# Side-chain preferences in a minibinder against a methyltransferase-domain protein

The target was a methyltransferase type 11 domain-containing protein from Acidobacteriota: MNIQRLYFPFLTLSRYFRHRRARWVQQEFHSCKSVIDLGGSPATWAGLTFPERITIVNLKERAPDTALDGRSHYVRADALLTPFPDQVFDLAFANSVIEHVGDTKQQETFASEMLRLGKRVYCQTPNRWFPVEPHYLALLVHWLPSKYFTYSVHRYFTVHGLITKPSREKHERVKAGLRLLSRRELQRLFPGCKIK

The starting design was a 91-residue minibinder: MLLFLSMIFSLAAWAAEADSLGIDRSEELSPPRVIIDKETGEQIIIFGPNGEKSSFLESFLEQLFDDDFFDNLFRILEDPDYDPFDYYEDR

Co-folded model of the target and the binder:
Amino acid sequence: MNIQRLYFPFLTLSRYFRHRRARWVQQEFHSCKSVIDLGGSPATWAGLTFPERITIVNLKERAPDTALDGRSHYVRADALLTPFPDQVFDLAFANSVIEHVGDTKQQETFASEMLRLGKRVYCQTPNRWFPVEPHYLALLVHWLPSKYFTYSVHRYFTVHGLITKPSREKHERVKAGLRLLSRRELQRLFPGCKIK
Amino acid sequence: MLLFLSMIFSLAAWAAEADSLGIDRSEELSPPRVIIDKETGEQIIIFGPNGEKSSFLESFLEQLFDDDFFDNLFRILEDPDYDPFDYYEDR
């Protein structure tokens, strides 16, 4: 059976929800002329008519098939310490990045950098309390305290572990690189925010 | 695989049942968004795609599909070297 035909409807639904998010972002921020997209890619902005200028910061080389549309500028840098002046961007934007920047210290640095760079800030992250974890492809394992999320749990109790059969080294690396946030932690990282 | 997907769809059915019962816990399922505007003084965290109440089912589906869950699943099936944990990967 062709696996691509099986998953095509699910990828279509994923594209639908990503387009909904993109439209909402455009409705909210269309007055912003310059945007810094921390940890992003040109795909986020494809098909949108805002902003005029996009600075994409990422650690990886620019992907060859992500041809820029004339308004995008790709900078290979660490989002925790960018080479830009205070308040130079109308919008500092990050979608699903802050959970990947490291431990609490790195997350504090990331939030501070967003606040430093943008006149406006948009930061979206997965809800820690959502029962499905999309990286391990598993239920509930991300609710375990770190010391109980052992190699065996990853290797044998997650779909990612069952399929890819990660090494112990891989387990420790990805475990160290993913930290989901609660509402209280987001309020601490972005002081003064109220739940609306 | 079938068991795992069955559990995912059971959670979606539970969310739909919660909606029919009038239970509003969409905040528990939607990804939070921090929105700050220094000129107006706005500093908020919102849940849901439009900043308004959404159904429990819609919130569940939003996070499930917007989190790239199925993209990650099918990519590792085709290429076990694909790394869903790389935050600088094109999403």
């Amino acid at each position: 059976m062709n696996i691509q035909r099986l998953y095509f409807p699910f990828l279509t639904l994923s594209r639908y929800f990503r387009h909904r998010r993109a439209r909402w972002v455009q409705q909210e921020f269309h007055s912003c002329k310059s945007v810094i997209d921390l940890g992003g890619s040109p795909a986020t902005w494809a098909g949108l008519t805002f902003p005029e200028r996009i600075t994409i910061v990422n650690l990886k080389e620019r992907a060859p098939d992500t041809a820029l549309d004339g308004r995008s500028h790709y900078v290979r840098a660490d989002a925790l310490l960018t080479p830009f002046p205070d308040q130079v961007f109308d919008l500092a934007f990050a979608n699903s990045v802050i959970e990947h920047v490291g431990d609490t210290k790195q997350q504090e640095t990331f939030a501070s950098e967003m606040l430093r760079l943008g006149k406006r800030v948009y930061c979206q992250t997965p809800n820690r309390w959502f029962p499905v974890e999309p990286h391990y492809l598993a239920l509930l394992v991300h609710w375990l305290p770190s010391k109980y999320f052992t190699y065996s749990v990853h290797r044998y109790f997650t779909v990612h572990g069952l399929i890819t059969k990660p090494s112990r080294e891989k387990h420790e690396r990805v475990k160290a690189g993913l930290r989901l946030l609660s509402r209280r932690e987001l309020q601490r990282l972005f002081p003064g925010c109220k739940i609306k | 695989m079938l068991l795992f997907l069955s559990m995912i769809f059971s959670l979606a059915a539970w969310a739909a049942e919660a909606d029919s019962l009038g239970i509003d816990r969409s905040e528990e399922l939607s990804p939070p968004r921090v929105i700050i505007d220094k000129e107006t003084g706005e500093q908020i965290i919102i849940f849901g795609p439009n900043g308004e109440k959404s159904s429990f089912l819609e919130s569940f589906l939003e996070q499930l599909f917007d989190d790239d869950f199925f993209d990650n699943l099918f990519r590792i099936l085709e290429d076990p070297d694909y790394d869903p944990f790389d935050y600088y990967e094109d999403r």

At the site, the binder's two strands paired with target residues V121–T125 and K194–K196. Its three helices covered hydrophobic groups on the target's F130–L139 loop and around F10 and F17, beside the basic R18, R20 and R21. The structures and binding outcomes described here were all computed predictions, not experimental measurements. Each mutant was built from, and compared with, the best design so far, called the incumbent.

## 1. E62N

Binder E62, in the second helix, lay against target F17. The mutant was inferior by the score. N62 only grazed target F17 and R20, suggesting that asparagine was too short to cover the aromatic ring.

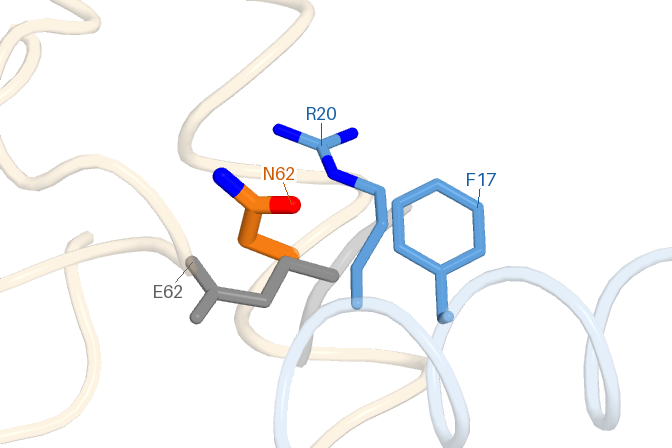
E62N beside target F17 and R20, with the old side chain gray, the new one orange and target residues blue. Throughout, dashed lines are the polar contacts of just the one model drawn; the text counts only contacts that most of the models share.

## 2. L29K

Binder loop residue L29 rested on target F130. Lysine proved inferior by the score. It made no lasting contact, and nearby binder backbone hydrogen bonds to target N127 and T125 disappeared. Leucine probably anchored the loop in a position that allowed those bonds.

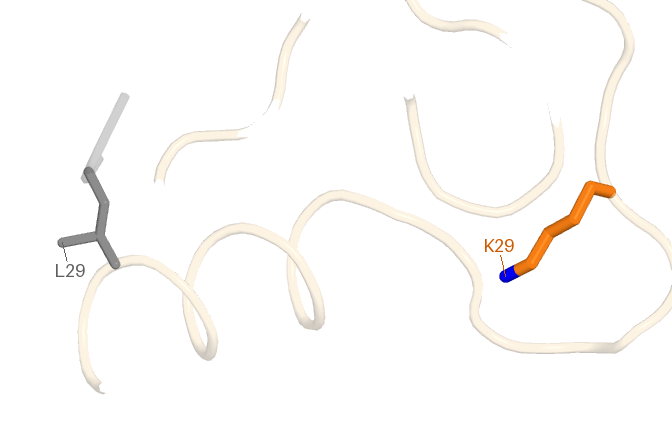
L29K, with the old binder overlaid on the new pose and no target residue near enough to draw.

## 3. P31L, L61F and D67I

Binder loop residues P31 and D67 touched target Q124 and P134, respectively, while helical L61 met target F17. By the score, this mutant was far inferior. L31 made only glancing contacts and F61 had no stable partner, although I67 reached target P126, F130 and P134. Losing proline's rigidity or leucine's fit may have mattered, but no edit was isolated.

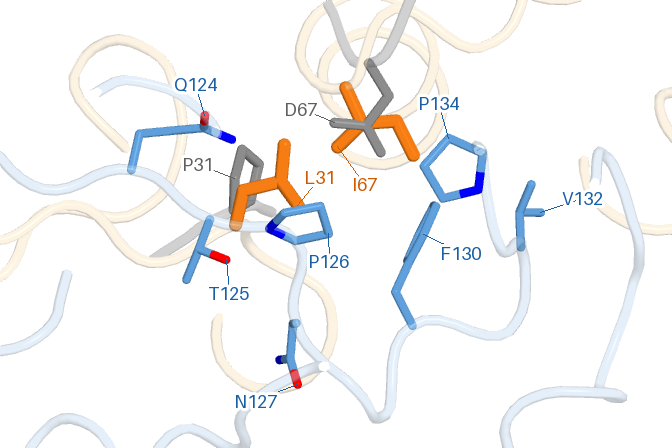
D67I and P31L among target Q124, P126, N127, F130 and P134.

## 4. P32L, I36V and F56T

In the binder's first strand, P32 touched target T125, N127 and L186, and I36 touched target V121, F190 and C193. Binder F56, in the second helix, had no steady partner. The mutant was superior by the score and became the incumbent, carrying all three edits forward.

L32 additionally reached target S182 and R183, V36 lay against target L115 and V121, and both kept their backbone pairing. T56 stayed off the interface. Leucine plausibly filled more of the surface beside the strand, though the credit could not be divided.

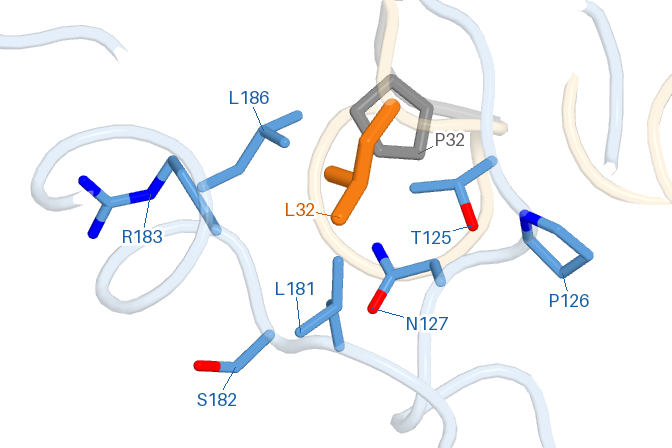
P32L with target T125, N127, S182, R183 and L186.

## 5. F60G, D68N and E89A

Binder helix residues F60 and D68 respectively covered target F130 and formed a salt bridge with target R18, while E89 in the tail brushed target R62. The combination was inferior by the score. G60 scarcely reached F130, N68 lost the bridge, and A89 only skimmed target K60. The missing ring, the missing charge or glycine's flexibility within a helix could each have contributed.

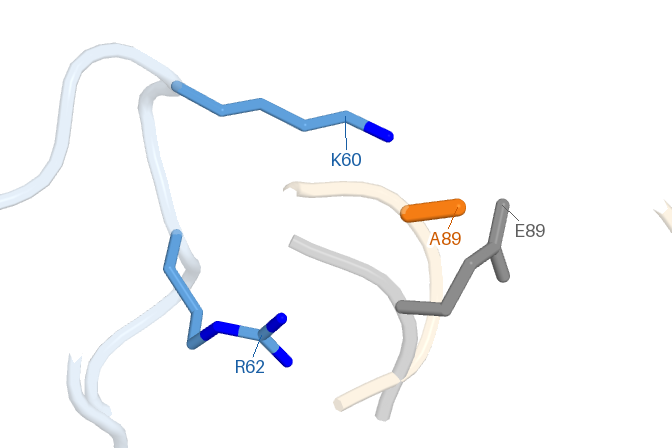
E89A near target K60 and R62.

## 6. D90Y

Near the binder's C-terminus, D90 made marginal contact with target R62. The score was essentially unchanged, and the edit was not kept. Y90 settled against target V97 and H100, so added contact did not necessarily improve predicted binding.

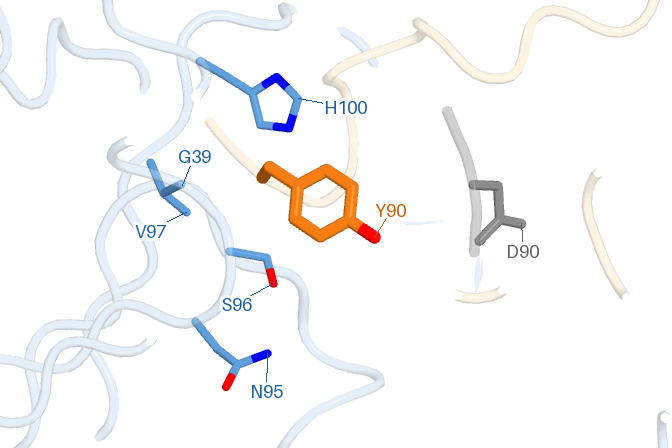
D90Y near target S96, V97 and H100, with the old binder overlaid on the new pose.

## 7. S30A, K38R and D71S

In the binder's loops, S30 hydrogen-bonded to target N127, and K38 to target Q87 and the backbone of L115, G118 and K119. Binder D71, in the third helix, engaged target S14 and R18. The mutant scored about level with the incumbent, which stayed.

A30 retained its bond, which used the main chain. R38 preserved the bonds to target L115 and K119, whereas S71 lost both partners. The forfeited contacts were apparently dispensable or offset elsewhere.

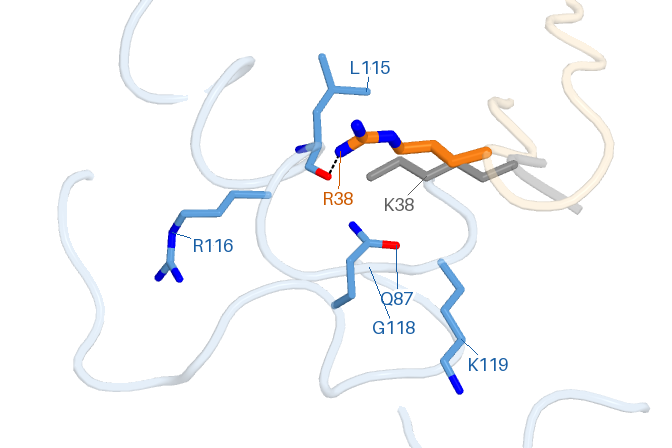
K38R with target Q87, L115, G118 and K119.

## 8. E78Q

Binder E78, in the third helix, lightly touched target Q4. Neutralizing it made no appreciable difference to the score, and the incumbent remained. Q78 lay against target Y7 and hydrogen-bonded to it, a bond that may have gained little over bonding to water.

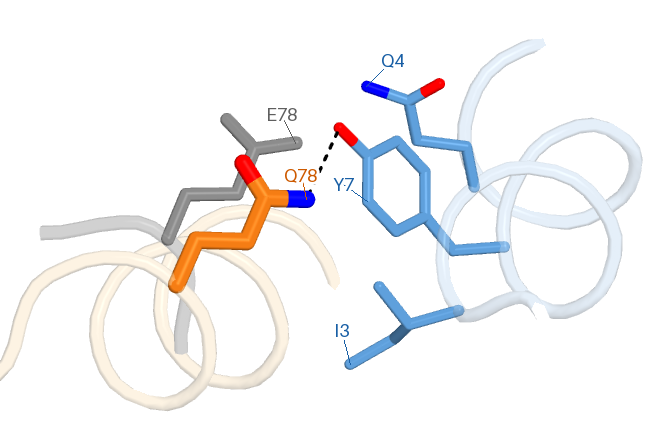
E78Q beside target I3, Q4 and Y7.

## 9. K38T, L64Q and F65K

Binder K38 held the target backbone around K119. In the second helix, binder L64 covered target F130 and V132, and binder F65 sat among target F10, L13, S14 and F17. The result was far inferior by the score. The binder could not be placed reliably, so its new contacts were unknown. Introducing polar groups into two hydrophobic patches was a likely cause, but K38T may also have contributed.

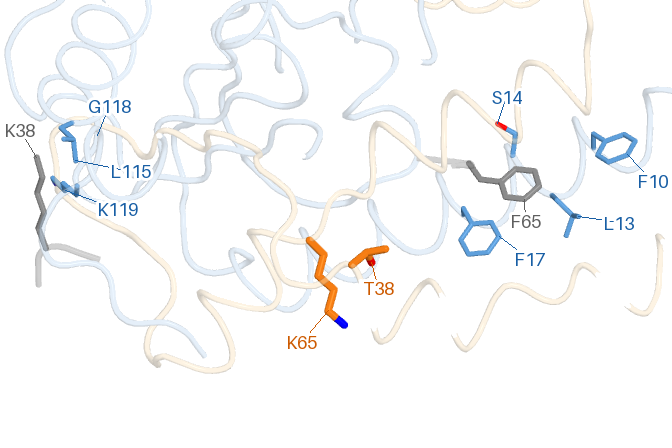
K38T and F65K overlaid on the earlier design's pose, near target F10, L13, F17, L115 and K119.

## 10. F4I

In the binder's first helix, F4 contacted target L137, A138 and V159. Isoleucine was comparable by the score and was not adopted. It exchanged target L137 for L139 and kept the other partners, suggesting that this patch did not require an aromatic ring.

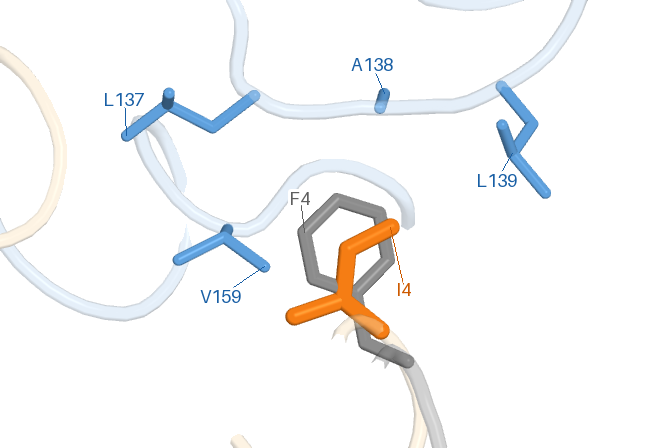
F4I with target L137, A138, L139 and V159.

## 11. M7R, D37N and I76V

In the binder's helices, M7 touched target L139 and I76 met target L137, I163 and T164. Binder strand residue D37 formed a salt bridge with target R120. The score hardly moved, leaving the incumbent in place. The bridge and the T164 contact were lost, but the remaining packing survived and was perhaps sufficient, with arginine's aliphatic stem standing in for methionine.

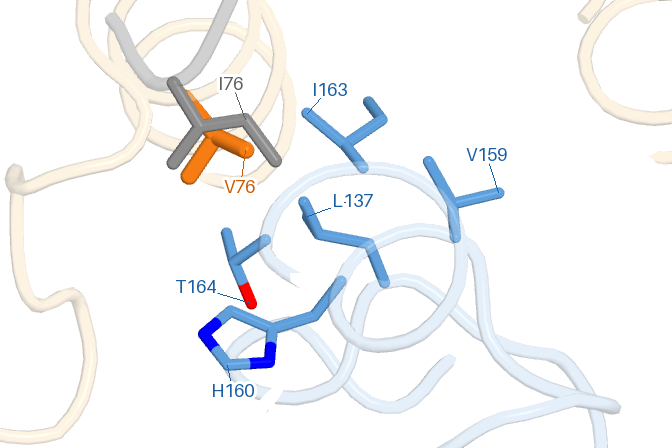
I76V near target L137, I163 and T164.

## 12. F47Y

Binder loop residue F47 leaned on target I195. The mutant was roughly equivalent by the score and was set aside. Y47 kept that contact and added a hydrogen bond to target R183, whose benefit may have been cancelled by the cost of desolvation.

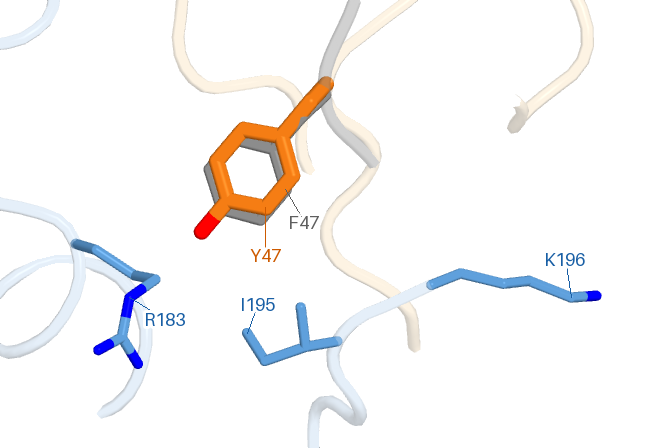
F47Y with target R183, I195 and K196.

## 13. M7L

Binder M7 adjoined target L139 from the first helix. Leucine was neither superior nor inferior by the score, so methionine stayed. L7 touched the same residue, as R7 had, implying that several side chains with aliphatic surface could serve here.

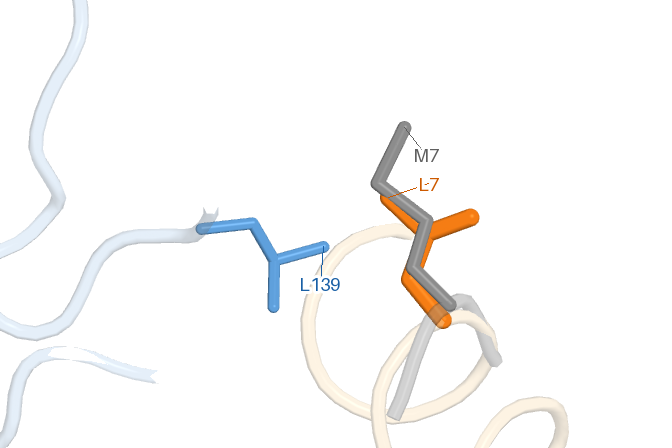
M7L beside target L139.

## 14. D67S

Binder D67, linking the second and third helices, lay against target P126 and P134. This single edit was superior by the score and gave a new incumbent. S67 retained the P134 contact, and its backbone hydrogen-bonded to target R18. Elsewhere, binder R33 gained a bond to target Q124, while binder L64 lost target V132.

A small, uncharged side chain may have suited the proline-lined surface and let the linker settle. The earlier isoleucine was also uncharged but bulkier, although its companion edits obscured its effect.

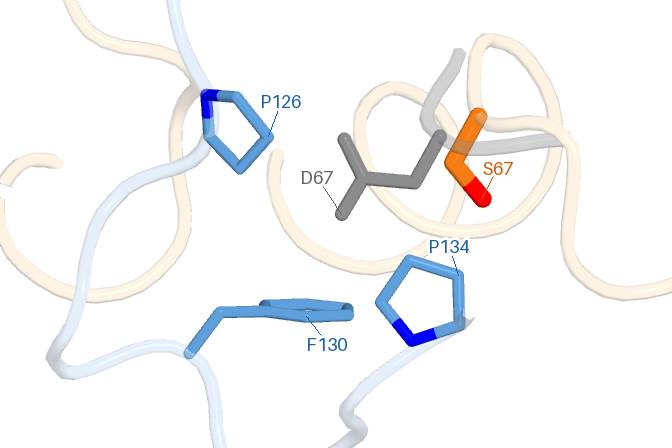
D67S with target P126, F130 and P134.

## 15. F4L, E27Y and D37F

Binder F4 met target L137, A138 and V159, the loop backbone at binder E27 bonded to target N127, and binder D37 paired with target R120. By the score, the mutant was inferior. L4 kept its partners and added target L139. Y27 exchanged its bond for contact with target R183, and F37 still touched R120, whose salt bridge passed to binder E39.

Since F4I and the mutant containing D37N had been tolerated, the new aromatic bulk seemed a likelier cause than the changed bridge, but the contacts did not settle this.

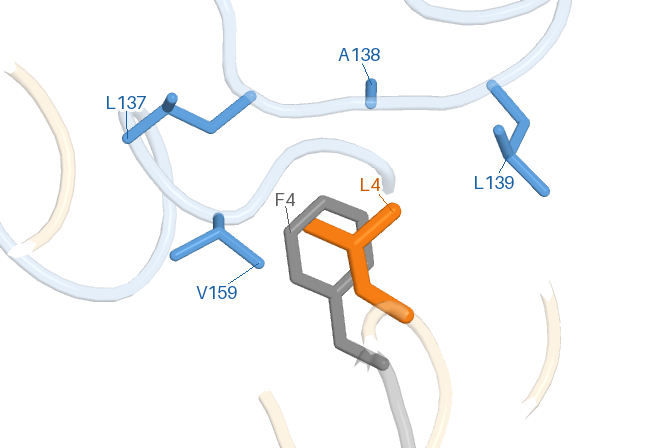
F4L with target L137, A138, L139 and V159.

## The resulting design and the target's preferences

The best design carried P32L, I36V, F56T and D67S. It was far superior to the start by the score, and its interface was predicted with confidence.

Its sequence was: MLLFLSMIFSLAAWAAEADSLGIDRSEELSPLRVIVDKETGEQIIIFGPNGEKSSTLESFLEQLFDSDFFDNLFRILEDPDYDPFDYYEDR

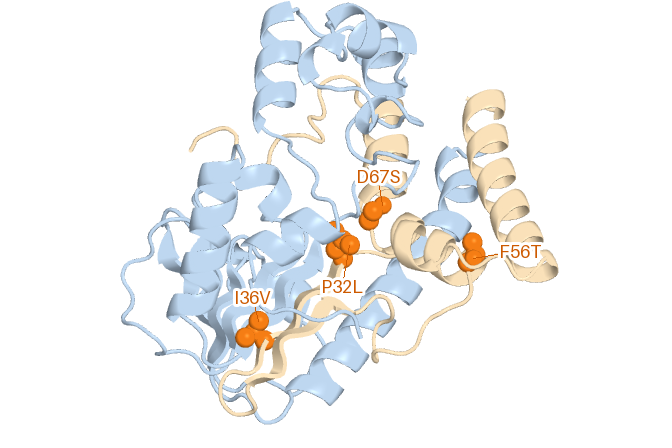
The final complex, with the target pale blue, the binder pale orange and side chains that differ from the start as orange spheres.

The predictions favored a binder that paired its strands with the target backbone and surrounded that pairing with hydrophobic contacts. Leucine at binder position 32 and valine at 36 were favored as part of a set with T56. The clearest single preference was for small, neutral serine at 67, beside target P134. Single edits also supported keeping hydrophobic L29 against target F130 and the longer E62 side chain against target F17. Combined edits suggested, less firmly, retaining hydrophobic residues at binder positions 60, 61, 64 and 65, proline at 31 and an acid at 68.

Binder positions 4 and 7 tolerated other side chains with aliphatic surface, and extra contacts at 47, 78 and 90 brought no predicted gain. The predictions disfavored lysine at 29, asparagine at 62 and, tentatively, aromatic residues at 27 and 37. A reliable placement was lost altogether when polar residues at 64 and 65 accompanied K38T, which argued for preserving the second helix's hydrophobic face.